Client: The target is a DUF4253 domain-containing protein from Actinomycetes: MAIDIVFFLAPDDETAAETRPNGPGPALTSVTFHSFDPDDAVVEWELYFEAPCRELPPLEQLYKRDWPRYVAPLLNDGIGVFAVSEKLTSALADAGPSELRELTARWTERLRLAGEDDMTDDDPPAILEGVAQLAATAHSADGCLGLYCWHY

The starting design is a 93-residue minibinder: MSKEELEELMEEIFYKIRLVLYSKKIKGMSIREKYRVIHKIKRLILKDEEGLEKAKEIIKKVYDDETYEKLLKLLNQFKEARRRRKKIEEEEQ

The predicted pose of the binder on its target:
Amino acid sequence: MAIDIVFFLAPDDETAAETRPNGPGPALTSVTFHSFDPDDAVVEWELYFEAPCRELPPLEQLYKRDWPRYVAPLLNDGIGVFAVSEKLTSALADAGPSELRELTARWTERLRLAGEDDMTDDDPPAILEGVAQLAATAHSADGCLGLYCWHY
Amino acid sequence: MSKEELEELMEEIFYKIRLVLYSKKIKGMSIREKYRVIHKIKRLILKDEEGLEKAKEIIKKVYDDETYEKLLKLLNQFKEARRRRKKIEEEEQ
């Protein structure tokens, strides 16, 4: 039994929000990961692309940032759906291998310091590669698809 | 009970645990701090028996006594279902 985290493509916020009860169905392109905190993760990734460097910034910089935009709010069952910003989606789609490796190393260090790296079933390189591939697909769809995350 | 039935039971119990964790207030925490603590609690419950005991300790510290007693009851049910599933898995090997 694992905590599911599903990044997926949808044509609009309404379609993405409709996935809340059961997650995205087979008609929506998706990748599934487990056991990390995806709303903090995307904020960490945003922070990287705003000022790329290998050095991990203080945790309070992460905590001062806004939450991702939830298209289906977290309710009493802990299920929510948020949009990955168009800015982050484009950055992930355009990122070169060295940028992805540097982001991956920095995010891995964040997770290790938080004690979360021994609790996830997936490793950070595989997570970021999978999400970047989805972002590239959204980017190639010429504005017809957005990147979202369903989690509980 | 079959292994599949025990897995379904564990999922039902874990859903009830999540409903209590998210619906009850944690005094002195922002909603964002609350969700980070709950995420840690969920991961600990699912990890192993040592993790489940650590989850009980965190819950006792952050929730009121009534909520703690309710969660403790559900966690003990989850622990027993997981133990029974593991025993069946061991007998099948």
């Amino acid at each position: 039994m694992a905590i599911d985290i599903v990044f997926f493509l949808a044509p609009d916020d309404e379609t993405a929000a409709e996935t809340r009860p059961n997650g995205p169905g087979p008609a929506l392109t998706s990748v599934t990961f487990h056991s990390f905190d995806p709303d903090d993760a995307v904020v960490e990734w945003e922070l990287y692309f705003e000022a790329p460097c290998r050095e991990l910034p203080p945790l309070e910089q992460l905590y001062k940032r806004d939450w991702p935009r939830y298209v289906a709010p977290l309710l009493n069952d802990g299920i929510g759906v948020f949009a990955v910003s168009e800015k982050l989606t484009s950055a992930l789609a355009d990122a070169g291998p060295s940028e992805l490796r540097e982001l991956t190393a920095r995010w891995t260090e964040r997770l290790r310091l938080a004690g979360e790296d021994d609790m996830t079933d997936d490793d950070p390189p595989a997570i970021l590669e999978g999400v970047a591939q989805l972002a590239a697909t959204a980017h190639s769809a010429d504005g017809c698809l957005g990147l979202y995350c369903w989690h509980y | 009970m079959s292994k599949e039935e025990l897995e379904e039971l564990m999922e039902e119990i874990f859903y009830k645990i999540r409903l209590v964790l998210y619906s009850k207030k944690i005094k002195g925490m922002s909603i964002r701090e609350k969700y980070r603590v709950i995420h840690k609690i969920k991961r600990l419950i699912l990890k192993d028996e040592e993790g489940l005991e650590k989850a009980k300790e965190i819950i006792k510290k952050v929730y009121d006594d009534e909520t703690y007693e309710k969660l403790l009851k559900l966690l003990n049910q989850f622990k027993e279902a997981r133990r029974r599933r593991k025993k069946i898995e061991e007998e099948e090997q």

Where do they meet?

Consultant: Mainly along two binder helices. Helix 1 lies against target Met1, Tyr152 and the Asn76–Gly78 loop. Helix 2 runs from target Trp67 past Asp40 and Asp37 to the target's N-terminus and Glu116–Met119 loop. Every structure and effect described here is computed, not measured.

Client: What do F14M, Y35F and K47Y do?

Consultant: Binder Phe14 rests on target Met1, Tyr35 on target Trp67 and Leu74, and Lys47 pairs with target Asp118. This variant is expected to hurt greatly. It has no reliable placement, so the lost charge pair is only one possible cause.

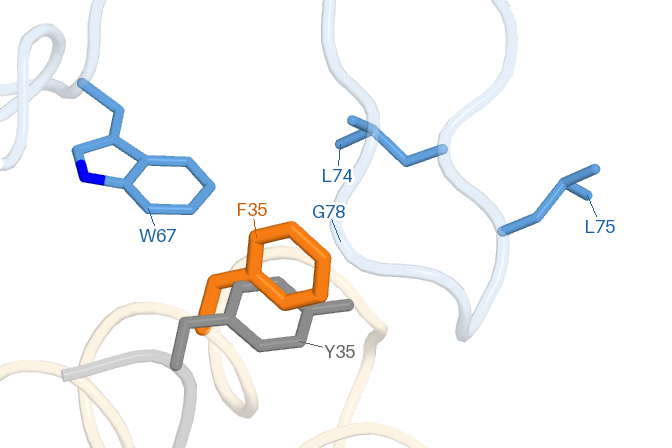
Y35F, with the old side chain gray, the new one orange, and target Trp67, Leu74, Leu75 and Gly78 blue. These views use one predicted model apiece and draw its polar contacts as dashes; a bond that most other predictions lack is treated as absent in the text.

Client: And Y35F with E7P and Y22I?

Consultant: Besides Tyr35, this changes binder Glu7, which has no steady partner, and Tyr22, which covers target Asn76–Gly78. It is expected to hurt badly, leaving the pose uncertain. Proline may disrupt helix 1, though either tyrosine could matter.

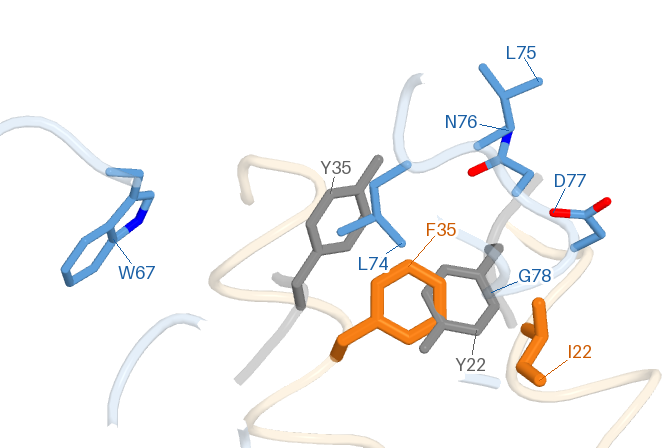
Y22I and Y35F near target Trp67 and Leu74–Gly78.

Client: What about S23V, R32Q and R43D?

Consultant: Binder Ser23 grazes target Asn76. Arg32 meets target Asp40, Trp67 and the Arg65 backbone, while Arg43 forms a salt bridge with target Glu116. Together the edits are expected to hurt severely. No dependable complex emerges; plausibly, removing two positive charges and adding a negative one suits this acidic surface poorly.

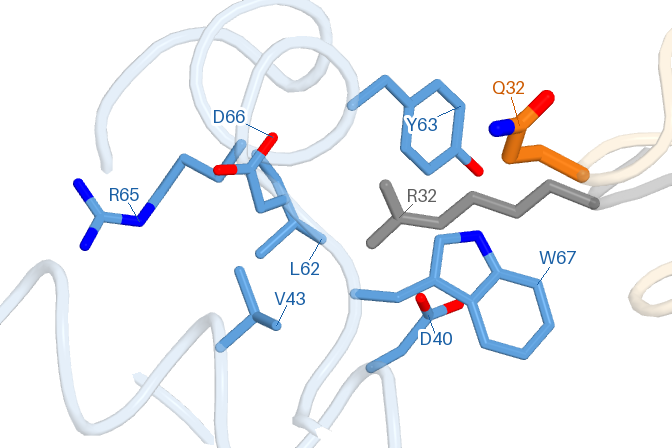
R32Q overlaid on the parent pose, near target Asp40, Arg65 and Trp67.

Client: How about R32F and Y35H?

Consultant: Both old residues touch target Trp67, with Arg32 also pairing with target Asp40. The variant is expected to help and becomes the parent sequence. Phe32 gives up arginine's polar bonds but stays on target Trp67, His35 keeps tyrosine's partners, and binder Arg43 gains target Phe36. Aromatic packing against the tryptophan may repay the lost salt bridge, but neither edit is isolated.

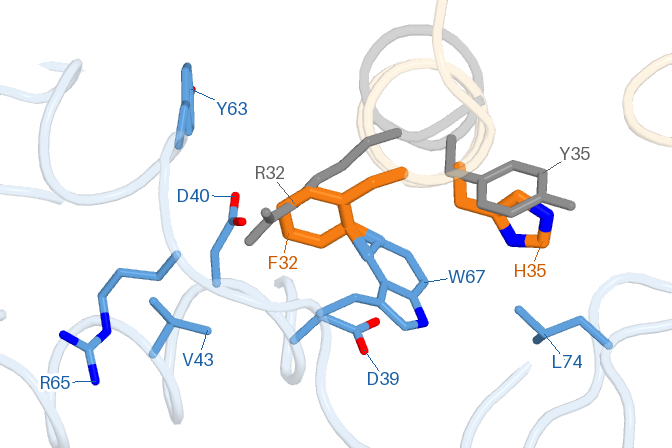
R32F and Y35H beside target Asp40, Trp67 and Leu74.

Client: What follows from H39S and L46Y?

Consultant: Binder His39 hydrogen-bonds to the target Phe36 backbone and touches target Asp37 and Pro38. Leu46 covers target Met1–Ile3. These edits are expected to hurt greatly. Ser39 bonds to target Asp37, as does Arg43, but Tyr46 misses target Ile3 and Phe14 leaves target Met1. The new polar contacts apparently cannot replace the lost packing.

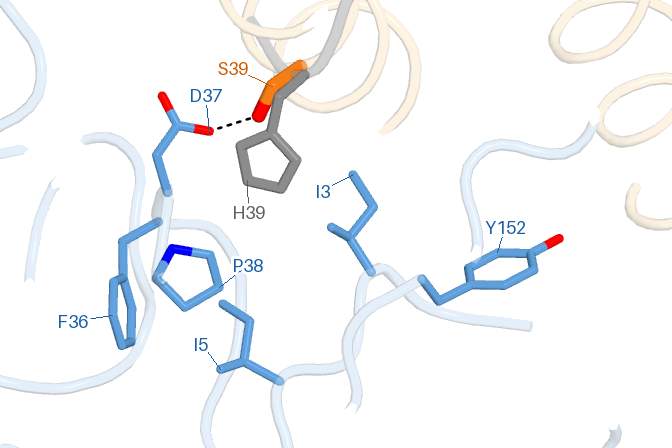
H39S beside target Phe36, Asp37 and Pro38.

Client: And L19K, F32R and K42A?

Consultant: Binder Leu19 touches target Asp77, and Phe32 target Trp67. Lys42 lies on target Ile3 and bonds to the target Tyr152 backbone. The combination is expected to hurt. Lys19 keeps its neighbor, and Arg32 regains the target Arg65 backbone without its former salt bridge. Ala42 only brushes target Ile3, and His39 loses its backbone bond. Those losses may outweigh new contacts from binder Tyr15 and Arg18.

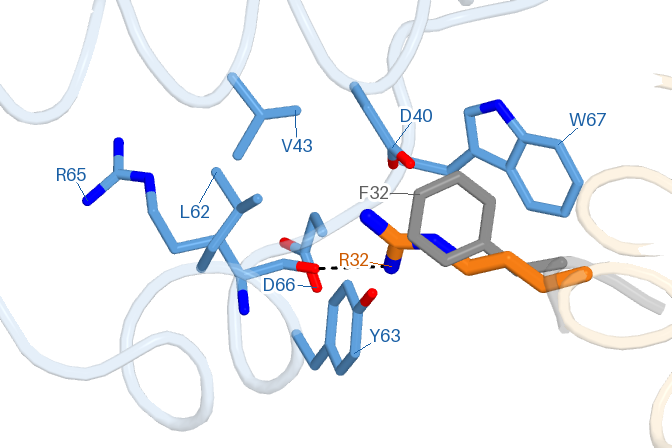
F32R near target Asp40, Arg65 and Trp67.

Client: What of Y15E, K40G and F78S?

Consultant: Binder Tyr15 skims target Asp77, Lys40 skims target Ala114 and Glu116, and Phe78 contacts target Met1. This set is expected to hurt sharply, with no trustworthy pose. Glutamate could repel the nearby aspartate, while glycine and serine could weaken the binder's fold.

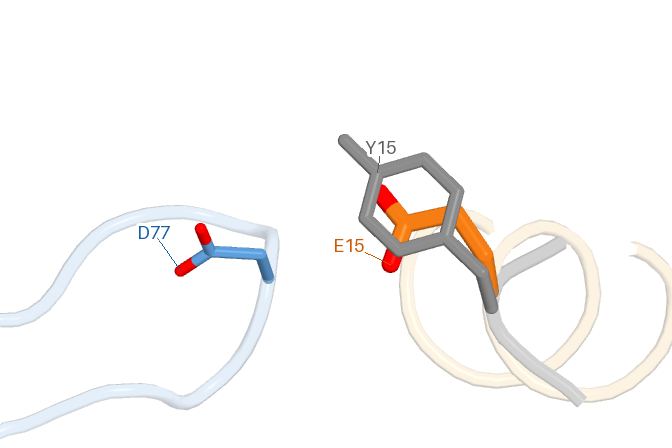
Y15E overlaid on the parent pose beside target Asp77.

Client: How do L44I and L46M fare?

Consultant: Binder Leu44 sits on target Met119, and Leu46 on the target's first three residues. Although both stay hydrophobic, the edits are expected to hurt greatly. Leucine's shape may matter, but there are no reliable contacts to explain the result.

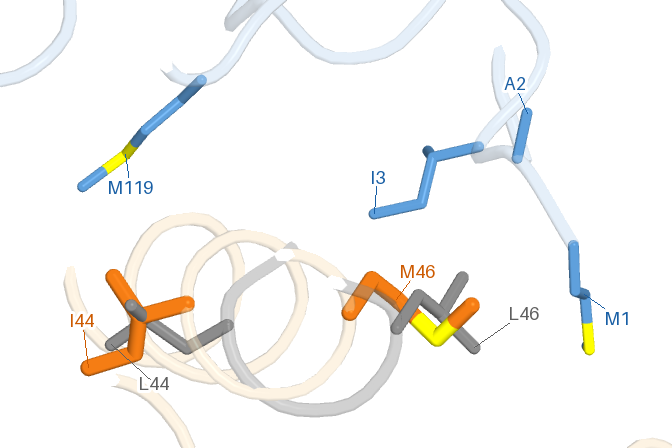
L44I and L46M with target Met1–Ile3 and Met119.

Client: And F14Y with Y22H?

Consultant: Binder Phe14 meets target Met1, and Tyr22 spans target Asn76–Gly78. The pair is expected to hurt badly, and the docking is unresolved. Perhaps the added hydroxyl fits poorly beside methionine, or the smaller histidine covers less of the loop.

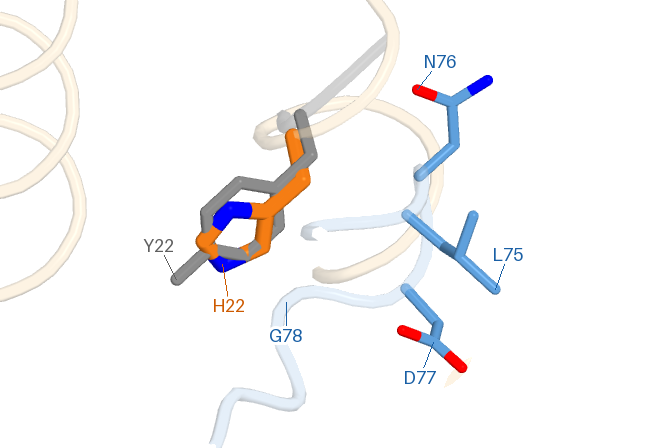
Y22H against target Leu75–Gly78.

Client: What happens with H39R and L46S?

Consultant: Binder His39 contacts target Phe36–Pro38, and Leu46 the target's N-terminus. This variant is expected to hurt severely. Arg39 forms salt bridges with target Asp37 and Asp39, but Ser46 holds nothing steadily, and binder Leu19 and Leu44 lose contacts. Extra charge pairs seem unable to offset the lost packing.

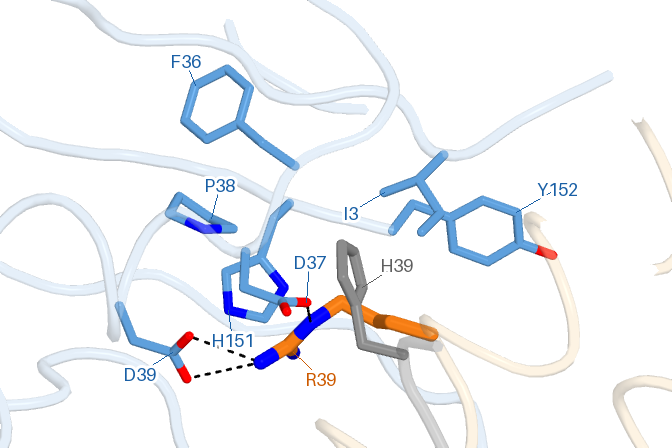
H39R near target Asp37, Pro38 and Asp39.

Client: What about Y22L and S23Y?

Consultant: Binder Tyr22 lies along target Asn76–Gly78, with Ser23 against target Asn76. Changing both is expected to hurt greatly. No clear pose results, but moving the large ring one position along the helix might uncover one spot and crowd another.

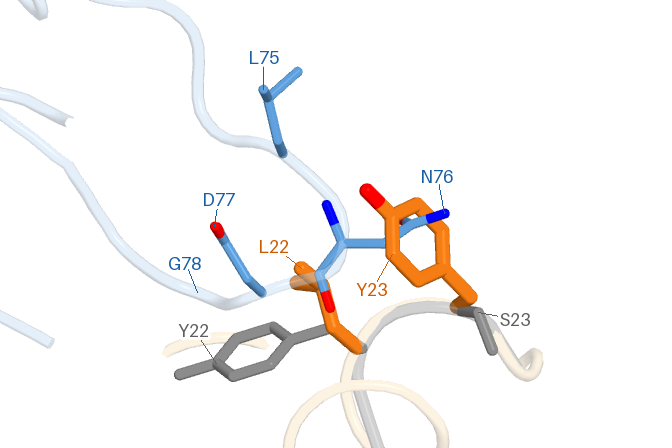
Y22L and S23Y overlaid on the parent pose by target Leu75–Gly78.

Client: And R18I, F32Y and K42L?

Consultant: Binder Arg18 and Lys42 bond to the backbones of target Asp77 and Tyr152, respectively, and Phe32 leans on target Trp67. The three edits are expected to hurt heavily. Placement is uncertain, but isoleucine and leucine side chains cannot donate those hydrogen bonds, which may contribute.

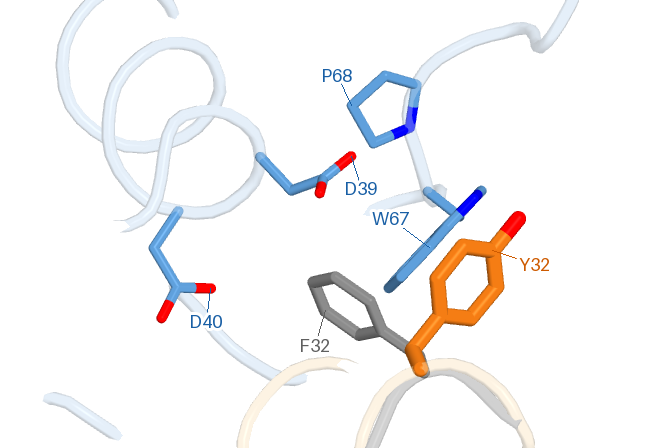
F32Y overlaid on the parent pose near target Asp40, Trp67 and Pro68.

Client: What do K47R and F78I do?

Consultant: Binder Lys47 pairs with target Asp118, and Phe78 touches target Met1. Even with the charge preserved, they are expected to hurt greatly. Without a credible pose, the cause stays open.

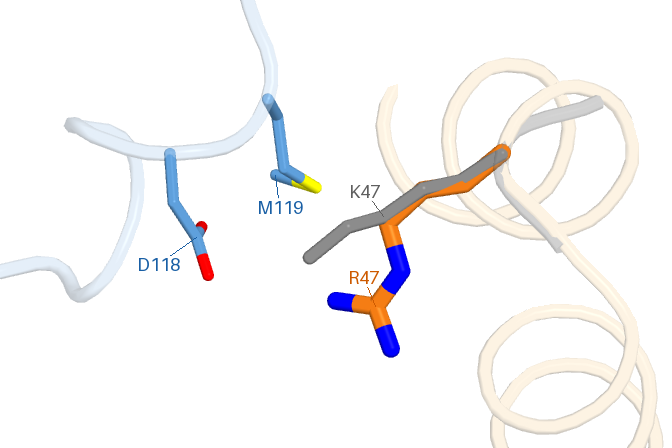
K47R overlaid on the parent pose beside target Asp118 and Met119.

Client: How about Y15L, R43M and L46S?

Consultant: Binder Tyr15 grazes target Asp77, and Leu46 covers target Met1–Ile3. Arg43 touches target Ile3, Ser35, Phe36 and Met119 and pairs with target Glu116. The variant is expected to hurt badly and has no settled pose. Losing both a salt bridge and hydrophobic cover is a plausible reason.

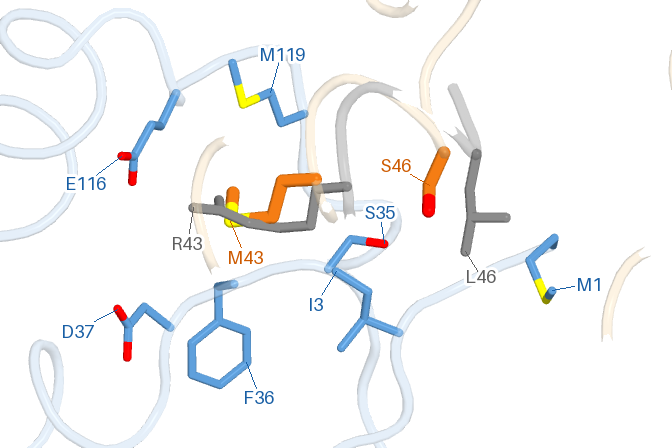
R43M and L46S among target Met1, Ile3, Glu116 and Met119.

Client: And E11K, H39F and K40R?

Consultant: Binder Glu11 touches target Met1, His39 bonds to the target Phe36 backbone, and Lys40 hardly reaches target Ala114 and Glu116. These edits are expected to help, and all are kept. Phe39 loses the hydrogen bond but nestles among target Ile3, Ile5, Asp37, Pro38 and His151. Arg40 pairs with target Glu116, and Arg43 gains a bond to the target Ser35 backbone. Lys11 stays on target Met1, while Phe78 leaves it. Fuller packing and better charge matching may both contribute.

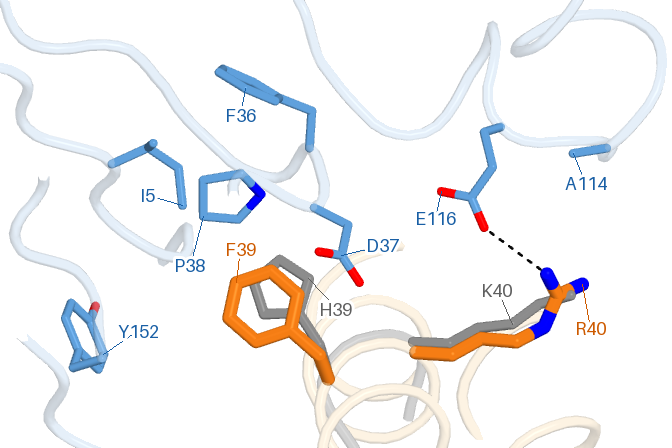
H39F and K40R with target Ile5, Asp37, Pro38 and Glu116.

Client: Which design is best overall?

Consultant: The one carrying E11K, R32F, Y35H, H39F and K40R, predicted to be far better than the start, with a confidently modelled interface: MSKEELEELMKEIFYKIRLVLYSKKIKGMSIFEKHRVIFRIKRLILKDEEGLEKAKEIIKKVYDDETYEKLLKLLNQFKEARRRRKKIEEEEQ

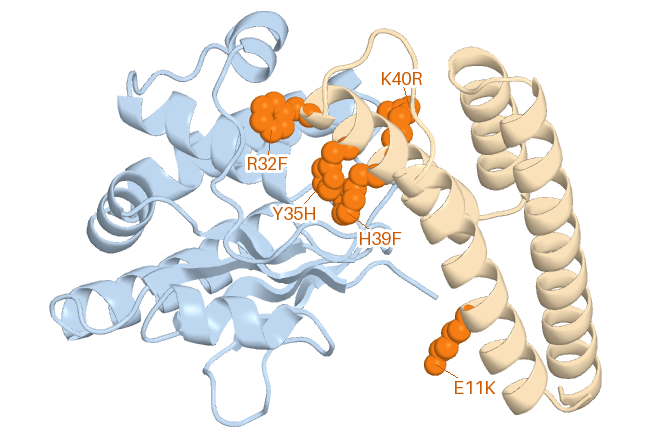
The final complex, with the target pale blue, the binder pale orange and the changed side chains as orange spheres.

Client: So what does this target want from a binder?

Consultant: The predictions favor hydrophobic packing bordered by positive charge. The packing comes from binder Phe39 by target Ile3 and Ile5, Phe32 and His35 on target Trp67, Met10, Phe14 and Leu46 around target Met1, Leu44 on target Met119, and Tyr22 along target Asn76–Gly78.

For charge, they favor binder Arg36 at target Asp40, Arg40 and Arg43 at target Glu116, and Lys47 at target Asp118. Binder Arg18 and Lys42 supply long hydrogen-bond donors to the target backbone, and His35 bonds to target Asp39.

They disfavor variants that strip those donors, add acids facing acidic patches, put proline or glycine into helices, or replace binder Tyr22 or Leu46. Since every variant combines edits, these preferences for individual positions remain inferences.